# Fitting a helical minibinder to a tRNA methyltransferase

How can a small protein cover a surface where nonpolar side chains lie among charges of both signs? Burying nonpolar atoms is generally favorable, but taking water away from a charged group has a cost that new interactions must repay. This site on the tRNA 5-hydroxyuridine methyltransferase from Heyndrickxia poses that problem for a helical minibinder of 72 residues.

The target sequence is: MNGPVEAYIEQLMQKKDPLFEEMASFAKSEHIPIMDPIGVETLCQLLRIQKPESVLEIGTAIGYSALKMADALPDVKIVTIEREEERVAQANAYFARTPLSRRIRLLKGDALSSDVIQKARELGPYDAIFIDAAKGQYRKFFDSFTPLLREKGCVYTDNVLFKGLVVQDFIAKKQVSNLVRKIRSYNEWLMQHEQFITAIFPVGDGLAVSMKR

The starting binder is: NKEDEELLRWAREMLDSGDEDDARIVIEAADYLMNEALDEPDPNSPRARSLRALVARVRALLAENDERKAAQ

Predicted starting complex, target first:
Amino acid sequence: MNGPVEAYIEQLMQKKDPLFEEMASFAKSEHIPIMDPIGVETLCQLLRIQKPESVLEIGTAIGYSALKMADALPDVKIVTIEREEERVAQANAYFARTPLSRRIRLLKGDALSSDVIQKARELGPYDAIFIDAAKGQYRKFFDSFTPLLREKGCVYTDNVLFKGLVVQDFIAKKQVSNLVRKIRSYNEWLMQHEQFITAIFPVGDGLAVSMKR
Amino acid sequence: NKEDEELLRWAREMLDSGDEDDARIVIEAADYLMNEALDEPDPNSPRARSLRALVARVRALLAENDERKAAQ
Repeated sequence: MNGPVEAYIEQLMQKKDPLFEEMASFAKSEHIPIMDPIGVETLCQLLRIQKPESVLEIGTAIGYSALKMADALPDVKIVTIEREEERVAQANAYFARTPLSRRIRLLKGDALSSDVIQKARELGPYDAIFIDAAKGQYRKFFDSFTPLLREKGCVYTDNVLFKGLVVQDFIAKKQVSNLVRKIRSYNEWLMQHEQFITAIFPVGDGLAVSMKR
Repeated sequence: NKEDEELLRWAREMLDSGDEDDARIVIEAADYLMNEALDEPDPNSPRARSLRALVARVRALLAENDERKAAQ
């Protein structure tokens, strides 16, 4: 997906905040997957159009997308879930360095545990859900959290095209092939979902946008 | 084991290509394997320990690749 057109678009994008640049550099050096620049800007623009008052993010990582969403939507409240202690510590350290975090609530724990689901319910309902975690679990996240989605709400799923591997005929390694198969299965299931209308955008790593019917 | 060595060989070949998308795929594969380990009900199971060890080896290849690129 990254070619001359994407490079041209990235060159036009302006850097506004050195904190975001620091976070992107840290993620690169530590090999922490964060959203592609065009992908995160696409997500933020779609959210500006949708105008959610509340967003649930599954997969905080170091807090990059949570802060990007808070920056894009000045009045939004964000609940974000992360299970890895190191990532929680890193996200909280970045959150302490910006007033944007006043609108972000981080829940530490496994998003599929009853305790975390109950906490997310108490802080909900939500106008938007952003799935940006364990790719093998996309369907479980979708099913577990869409009961908390308001009428006319949207679900955004990151990385549904996996750098184009979803259309590859041959993948030499079983573990990668298993991941690609799970992503394909999610995409097929999602596009046939009776309660949501979904479009898949071939931007960044692939973004699925599912609108409640 | 044989599957782990095949994955590491694959990861090394992907990183040797010099393509940033290939390096990105290796990073995503490591993240997937780490999440498989975290999904284990027993964090000390042989499978969970084996997955974490494999992730550590893939991340070492990524670090070596970073050092190689910085030396250019």

All structures and effects on binding here are computed rather than measured, and may be mistaken. Each round alters the working design, meaning the best one so far, and is judged against it.

## E28R

What happens when E28R reverses a charge in the binder's second helix?

The substitution is predicted to be neutral. Binder E28 forms a salt bridge with target K135 and a hydrogen bond to N159, while resting against P33 and F162. Arginine keeps those nonpolar contacts and pairs with the target's D158 and D205, but brings its positive charge near K135. The new attractions may simply offset the lost bonds and added repulsion. Binder L7 also loses contact with target K173. The working design keeps E28.

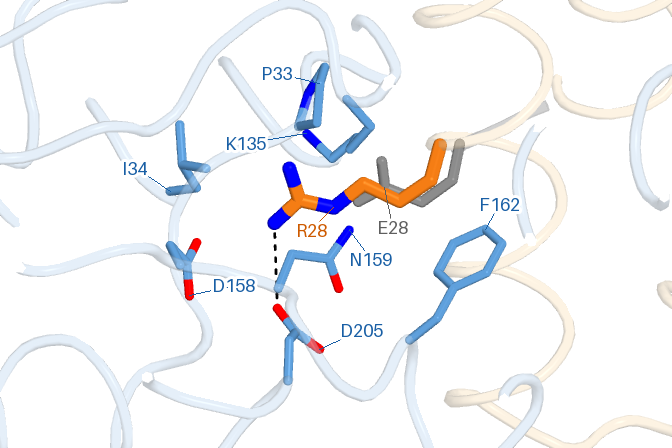
E28R is shown with the old side chain in gray, the new one in orange, and target residues including K135, D158, F162 and D205 in blue. Each close-up shows one of several predicted models, with close polar atoms joined by dashes; the text follows the consensus of the predictions, so the two can differ.

## I27R

How does the second helix respond to arginine in place of isoleucine, I27R?

Predicted affinity falls sharply. Binder I27 lies against the rings of target H31 and P33, a natural setting for a compact hydrocarbon. The arginine variant cannot be placed reliably on the target, so its contacts are unknown, though a long, charged side chain plausibly disrupts that fit. I27 stays.

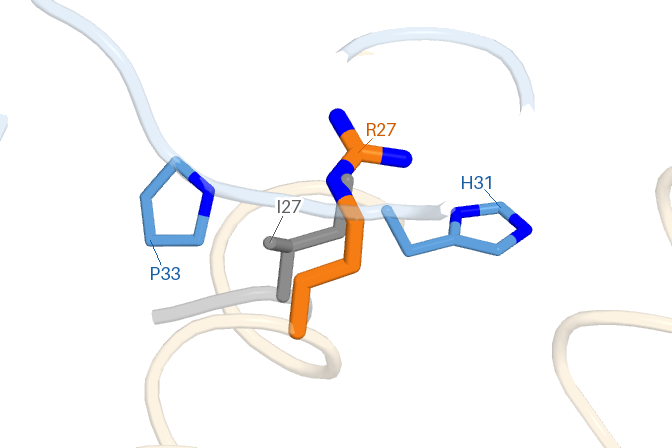
I27R is shown with target H31 and P33.

## L38R

What does L38R do farther along the second helix?

It is predicted to be deleterious. Binder L38 leans on target R83 and E84, and arginine keeps both contacts while adding a salt bridge to E84. The contacts alone therefore do not explain the loss. Perhaps leucine suits the carbon stems of these residues, and an exposed ion pair does not repay the cost of a positive charge beside R83. The substitution is dropped.

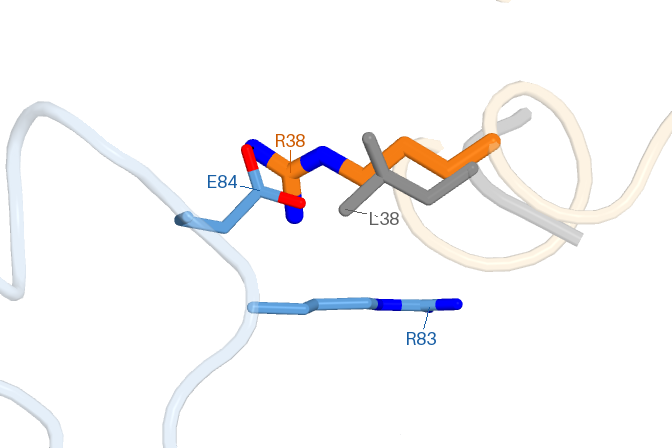
L38R appears beside target R83 and E84.

## D21H

Does it matter if D21H removes a negative charge early in the second helix?

Predicted affinity is about the same. Binder D21 makes a salt bridge with target K163 and a hydrogen bond to N2. Histidine gives these up, but stays against K163 and hydrogen bonds to its backbone, which may compensate. Contact between binder L7 and target K173 is lost as well. The working design retains D21.

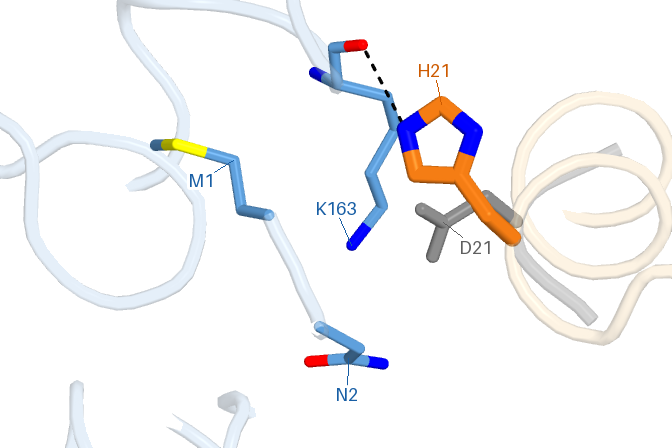
D21H is drawn with target M1, N2 and K163.

## W10M

What follows when W10M exchanges one hydrophobic side chain for another in the first helix?

Predicted affinity is far lower. Binder W10 rests against target K173 and V176, and with methionine no dependable bound arrangement emerges. The broad, rigid indole probably covers the lysine stem and the valine in a way that a thin, flexible chain cannot. W10 remains.

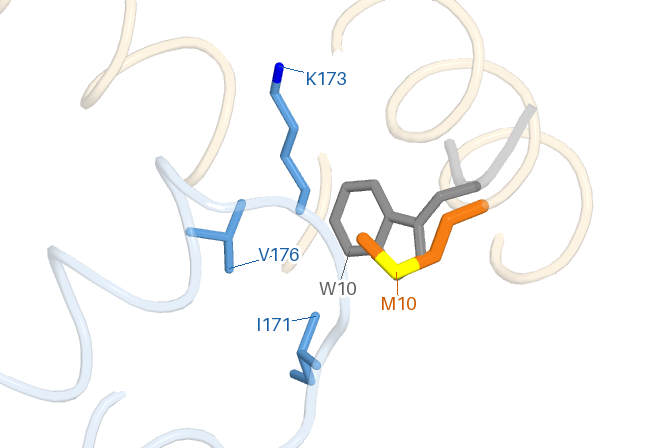
W10M is shown with target I171, K173 and V176.

## R24H/A29M

How does the design fare with R24H/A29M, both in the second helix?

Predicted affinity rises. Binder A29 only grazes target V176, whereas methionine reaches F162, Q175 and V176, apparently filling space over a largely nonpolar patch. At binder position 24, histidine keeps contact with target K163 and avoids arginine's like-charge encounter with it, but loses the salt bridge to target D205. Binder L7 also shifts from target K173 to Q175.

This round cannot divide the credit between the substitutions. Both enter the working design.

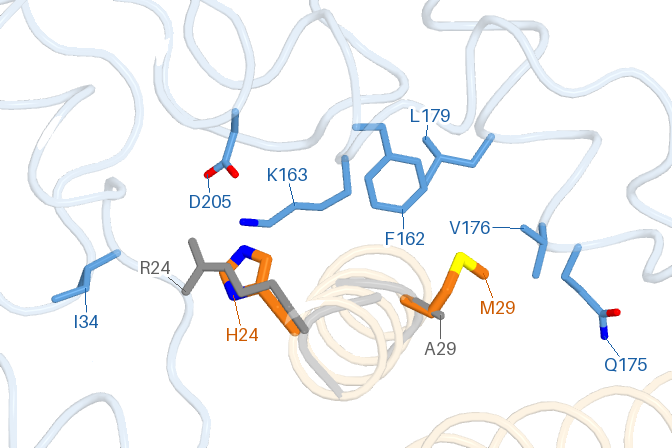
R24H/A29M is shown among target residues including F162, K163, Q175, V176 and D205.

## M34K

What is the effect of adding a positive charge to the second helix through M34K?

The substitution is predicted to be beneficial. Binder M34 scarcely reaches target E84, while lysine lies along it and forms a salt bridge. That pairing seems to outweigh the nearness of the target's positive R87, and unlike L38R it replaces a side chain that had little contact to lose. Binder R59 also leaves the vicinity of target R87 and hydrogen bonds to the backbone of target E30. K34 is carried forward.

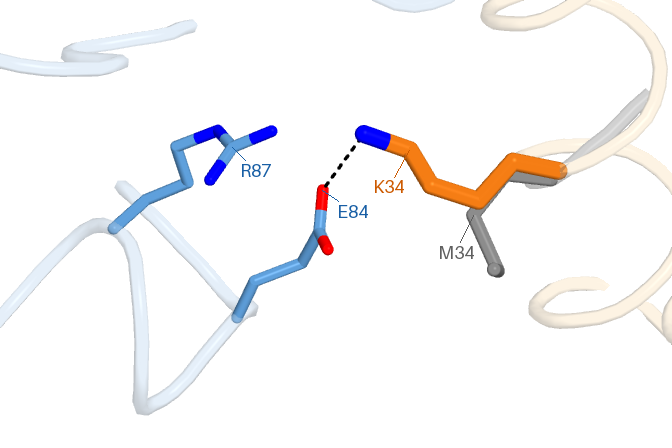
M34K appears with target E84 and R87.

## E3W/Y32V

E3W/Y32V adds an aromatic side chain to the first helix and removes one from the second. What is the net result?

Predicted affinity falls steeply. Binder Y32 covers target L179 and hydrogen bonds to K182, but valine is short, has no hydroxyl and only brushes L179. Binder E3 lies against target K174, whereas tryptophan makes just a glancing contact with Q175. Binder D4 and L7 also lose their hold on target Q175, and D21 no longer fits closely against target K163. Either substitution could be responsible, and neither is kept.

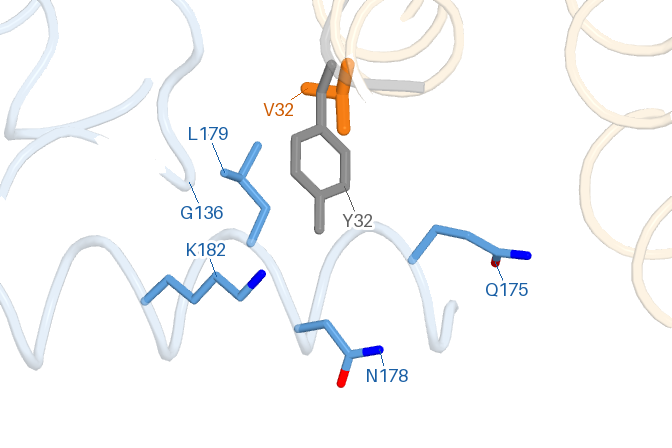
Y32V is shown with target residues including N178, L179 and K182.

## A63M/D66R

What comes of placing longer side chains in the third helix with A63M/D66R?

The pair is predicted to be neutral. Methionine settles against target H31, which binder A63 hardly reaches. Arginine trades binder D66's hydrogen bond to H31 for one to the backbone of target S29, and touches both residues. The added contact may be too exposed to repay the cost of ordering such flexible chains. The working design is unchanged.

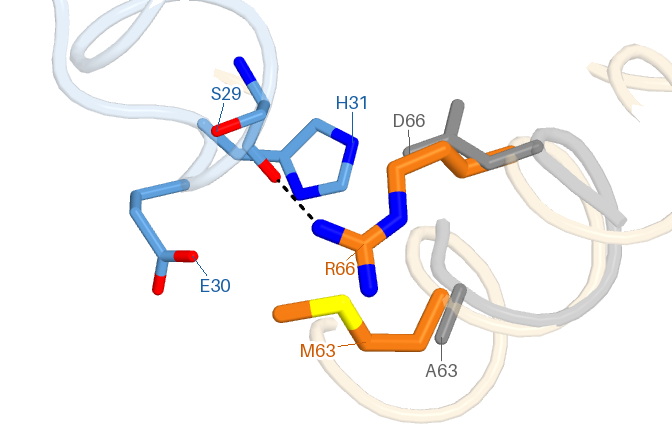
A63M/D66R is drawn with target S29, E30 and H31.

## L33A/L38K

How does replacing two second-helix leucines, L33A/L38K, affect the design?

The combination is predicted to be strongly deleterious. Alanine loses binder L33's contact with target Q175, and binder D4's hydrogen bond to that glutamine disappears too. Lysine at binder position 38 still lies against target R83 and E84 but gains no salt bridge. Uncovering Q175 may be costly, and the lysine may share the drawback of L38R, but their effects cannot be separated here. Both leucines stay.

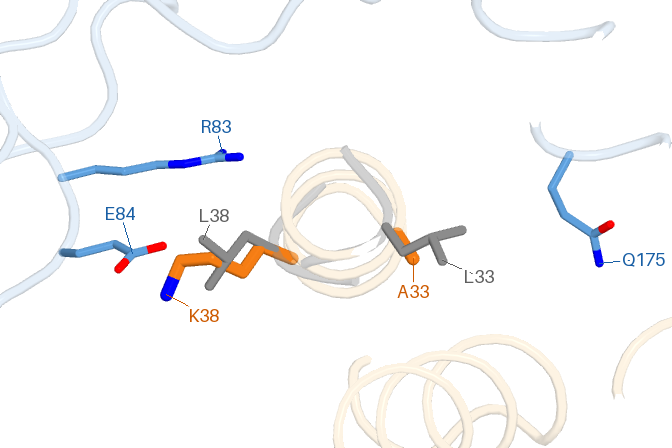
L33A/L38K is shown with target R83, E84 and Q175.

## E36W/L62T

What happens with E36W/L62T, which enlarges a side chain in the second helix and shortens one in the third?

Predicted affinity is much lower. Binder E36 forms a salt bridge with target K182, while tryptophan finds no lasting partner. Threonine preserves binder L62's contact with target H31. Elsewhere, hydrogen bonds vanish from binder D4, D39 and R59 to target Q175, Q137 and E30, respectively, and R59 is again near target R87. The lost salt bridge is a plausible cause, although a contribution from threonine cannot be excluded. The pair is set aside.

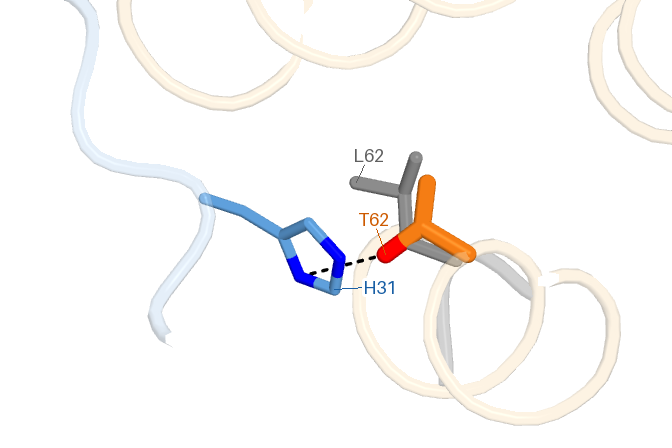
L62T appears next to target H31.

## E3A/M29S

Where does E3A/M29S, trimming side chains in the first and second helices, leave the design?

Predicted affinity falls. Serine only skims target F162 and V176, where binder M29 fits against both and against Q175. Alanine gives up binder E3's contact with target K174 and barely reaches Q175. Binder D21 and E28 also sit less snugly against target K163 and K135, respectively. The result fits a preference for a long nonpolar chain at binder position 29, though E3A may contribute. E3 and M29 are retained.

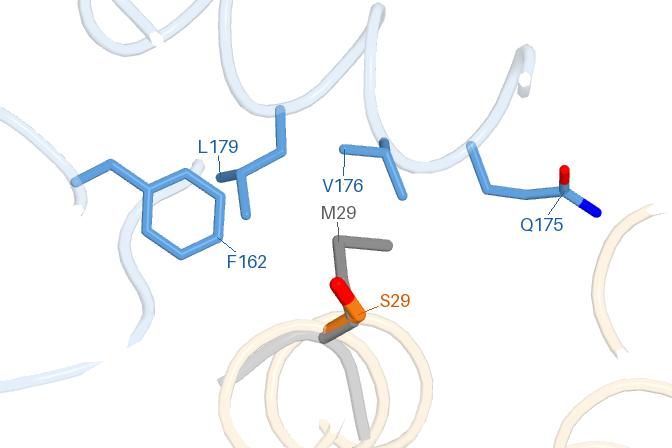
M29S is shown with target F162, Q175, V176 and L179.

## L38S

How does a small polar residue fare in the second helix with L38S?

Predicted affinity is lower. Serine hydrogen bonds to target E84 but gives up leucine's close fit against R83 and E84. Binder K34 loses its contact and salt bridge with E84, and binder R59 loses its bond to target E30 and lies near R87. Since arginine also gains a polar interaction here and is disfavored, leucine's uncharged bulk appears to be what suits this position. The working design keeps L38.

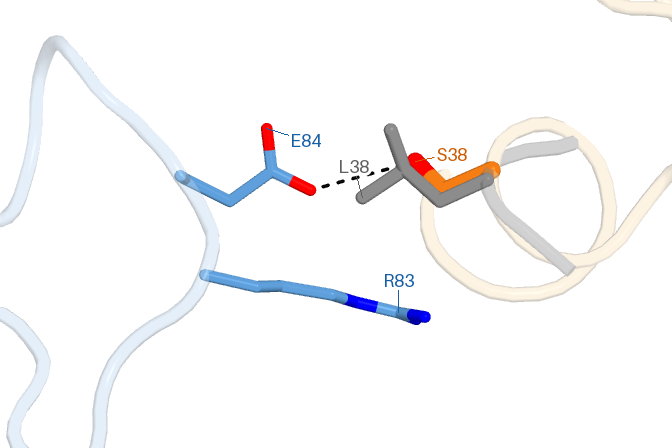
L38S is drawn beside target R83 and E84.

## L7F

What does L7F do by bringing an aromatic ring into the first helix?

Predicted affinity is higher. Binder L7 touches target Q175, and phenylalanine extends that contact to V176. The ring probably gives fuller cover to a patch that binder W10 and M29 already border. The gain comes even though binder R59 is once more close to the like charge of target R87. F7 joins the working design.

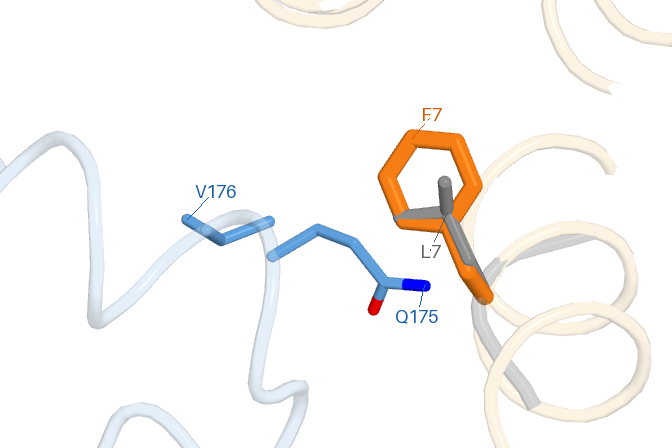
L7F is shown with target Q175 and V176.

## A23K

Does A23K, another lysine in the second helix, change the prediction?

Predicted affinity is essentially unchanged. Binder A23 has no persistent contact with the target, and lysine merely grazes target H31. Unlike binder K34, it finds no acidic partner on the target, so it probably remains mostly in water. A23 stays.

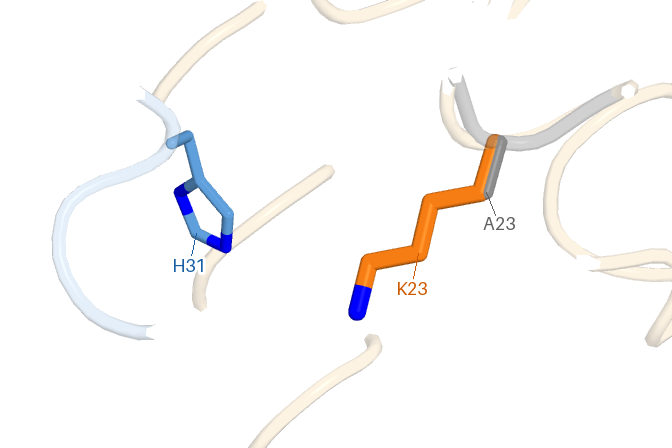
A23K appears with target H31.

## H24R

What happens when H24R restores the original arginine in the second helix?

The reversal is predicted to be neutral. Both side chains lie against target K163. Arginine adds a salt bridge to target D205 and a hydrogen bond to the backbone of target I34, gains perhaps offset by the cost of partly burying its charge. This suggests that A29M supplies most of the benefit of R24H/A29M, although the surrounding design now differs. H24 is kept.

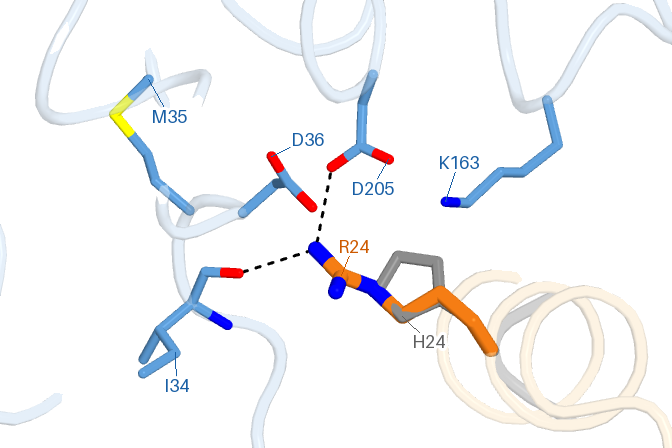
H24R is shown with target residues including I34, K163 and D205.

## The resulting design

The best design overall carries L7F/R24H/A29M/M34K. Its predicted affinity is far higher than that of the starting binder, and its interface is modelled with confidence.

Its sequence is: NKEDEEFLRWAREMLDSGDEDDAHIVIEMADYLKNEALDEPDPNSPRARSLRALVARVRALLAENDERKAAQ

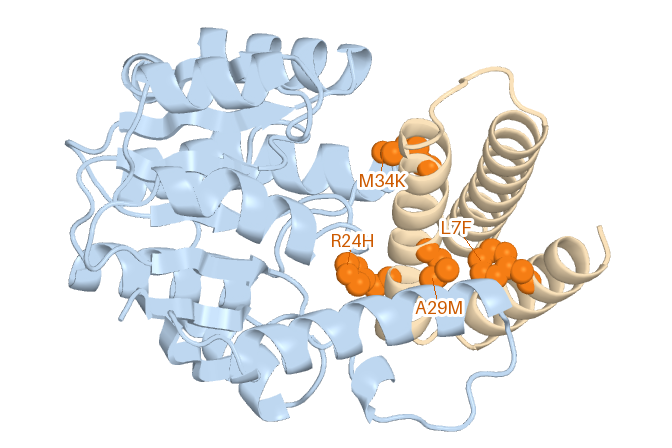
The whole complex is shown with the target in pale blue, the binder in pale orange, and the side chains of L7F/R24H/A29M/M34K as orange spheres.

## What this target wants from a binder

The predictions favor generous nonpolar cover around target F162, K173, Q175 and V176. On the binder, that means aromatic rings at positions 7 and 10, a long hydrophobic chain at 29 and probably leucine at 33. They also favor branched hydrocarbons at binder position 27, against target H31 and P33, and at 38, against target R83 and E84.

Charge appears most useful where it gains a partner without displacing a good fit, as binder K34 does with target E84. Binder Y32 and E36, which both engage target K182, seem worth preserving, though the evidence comes only from paired substitutions. Binder positions 21, 23, 24, 28, 63 and 66 tolerate the alternatives tried, with no predicted gain.

The predictions argue against shrinking binder W10, putting arginine at 27, or making 38 positive or small and polar. On this surface, a new salt bridge or hydrogen bond is not enough by itself to raise predicted affinity.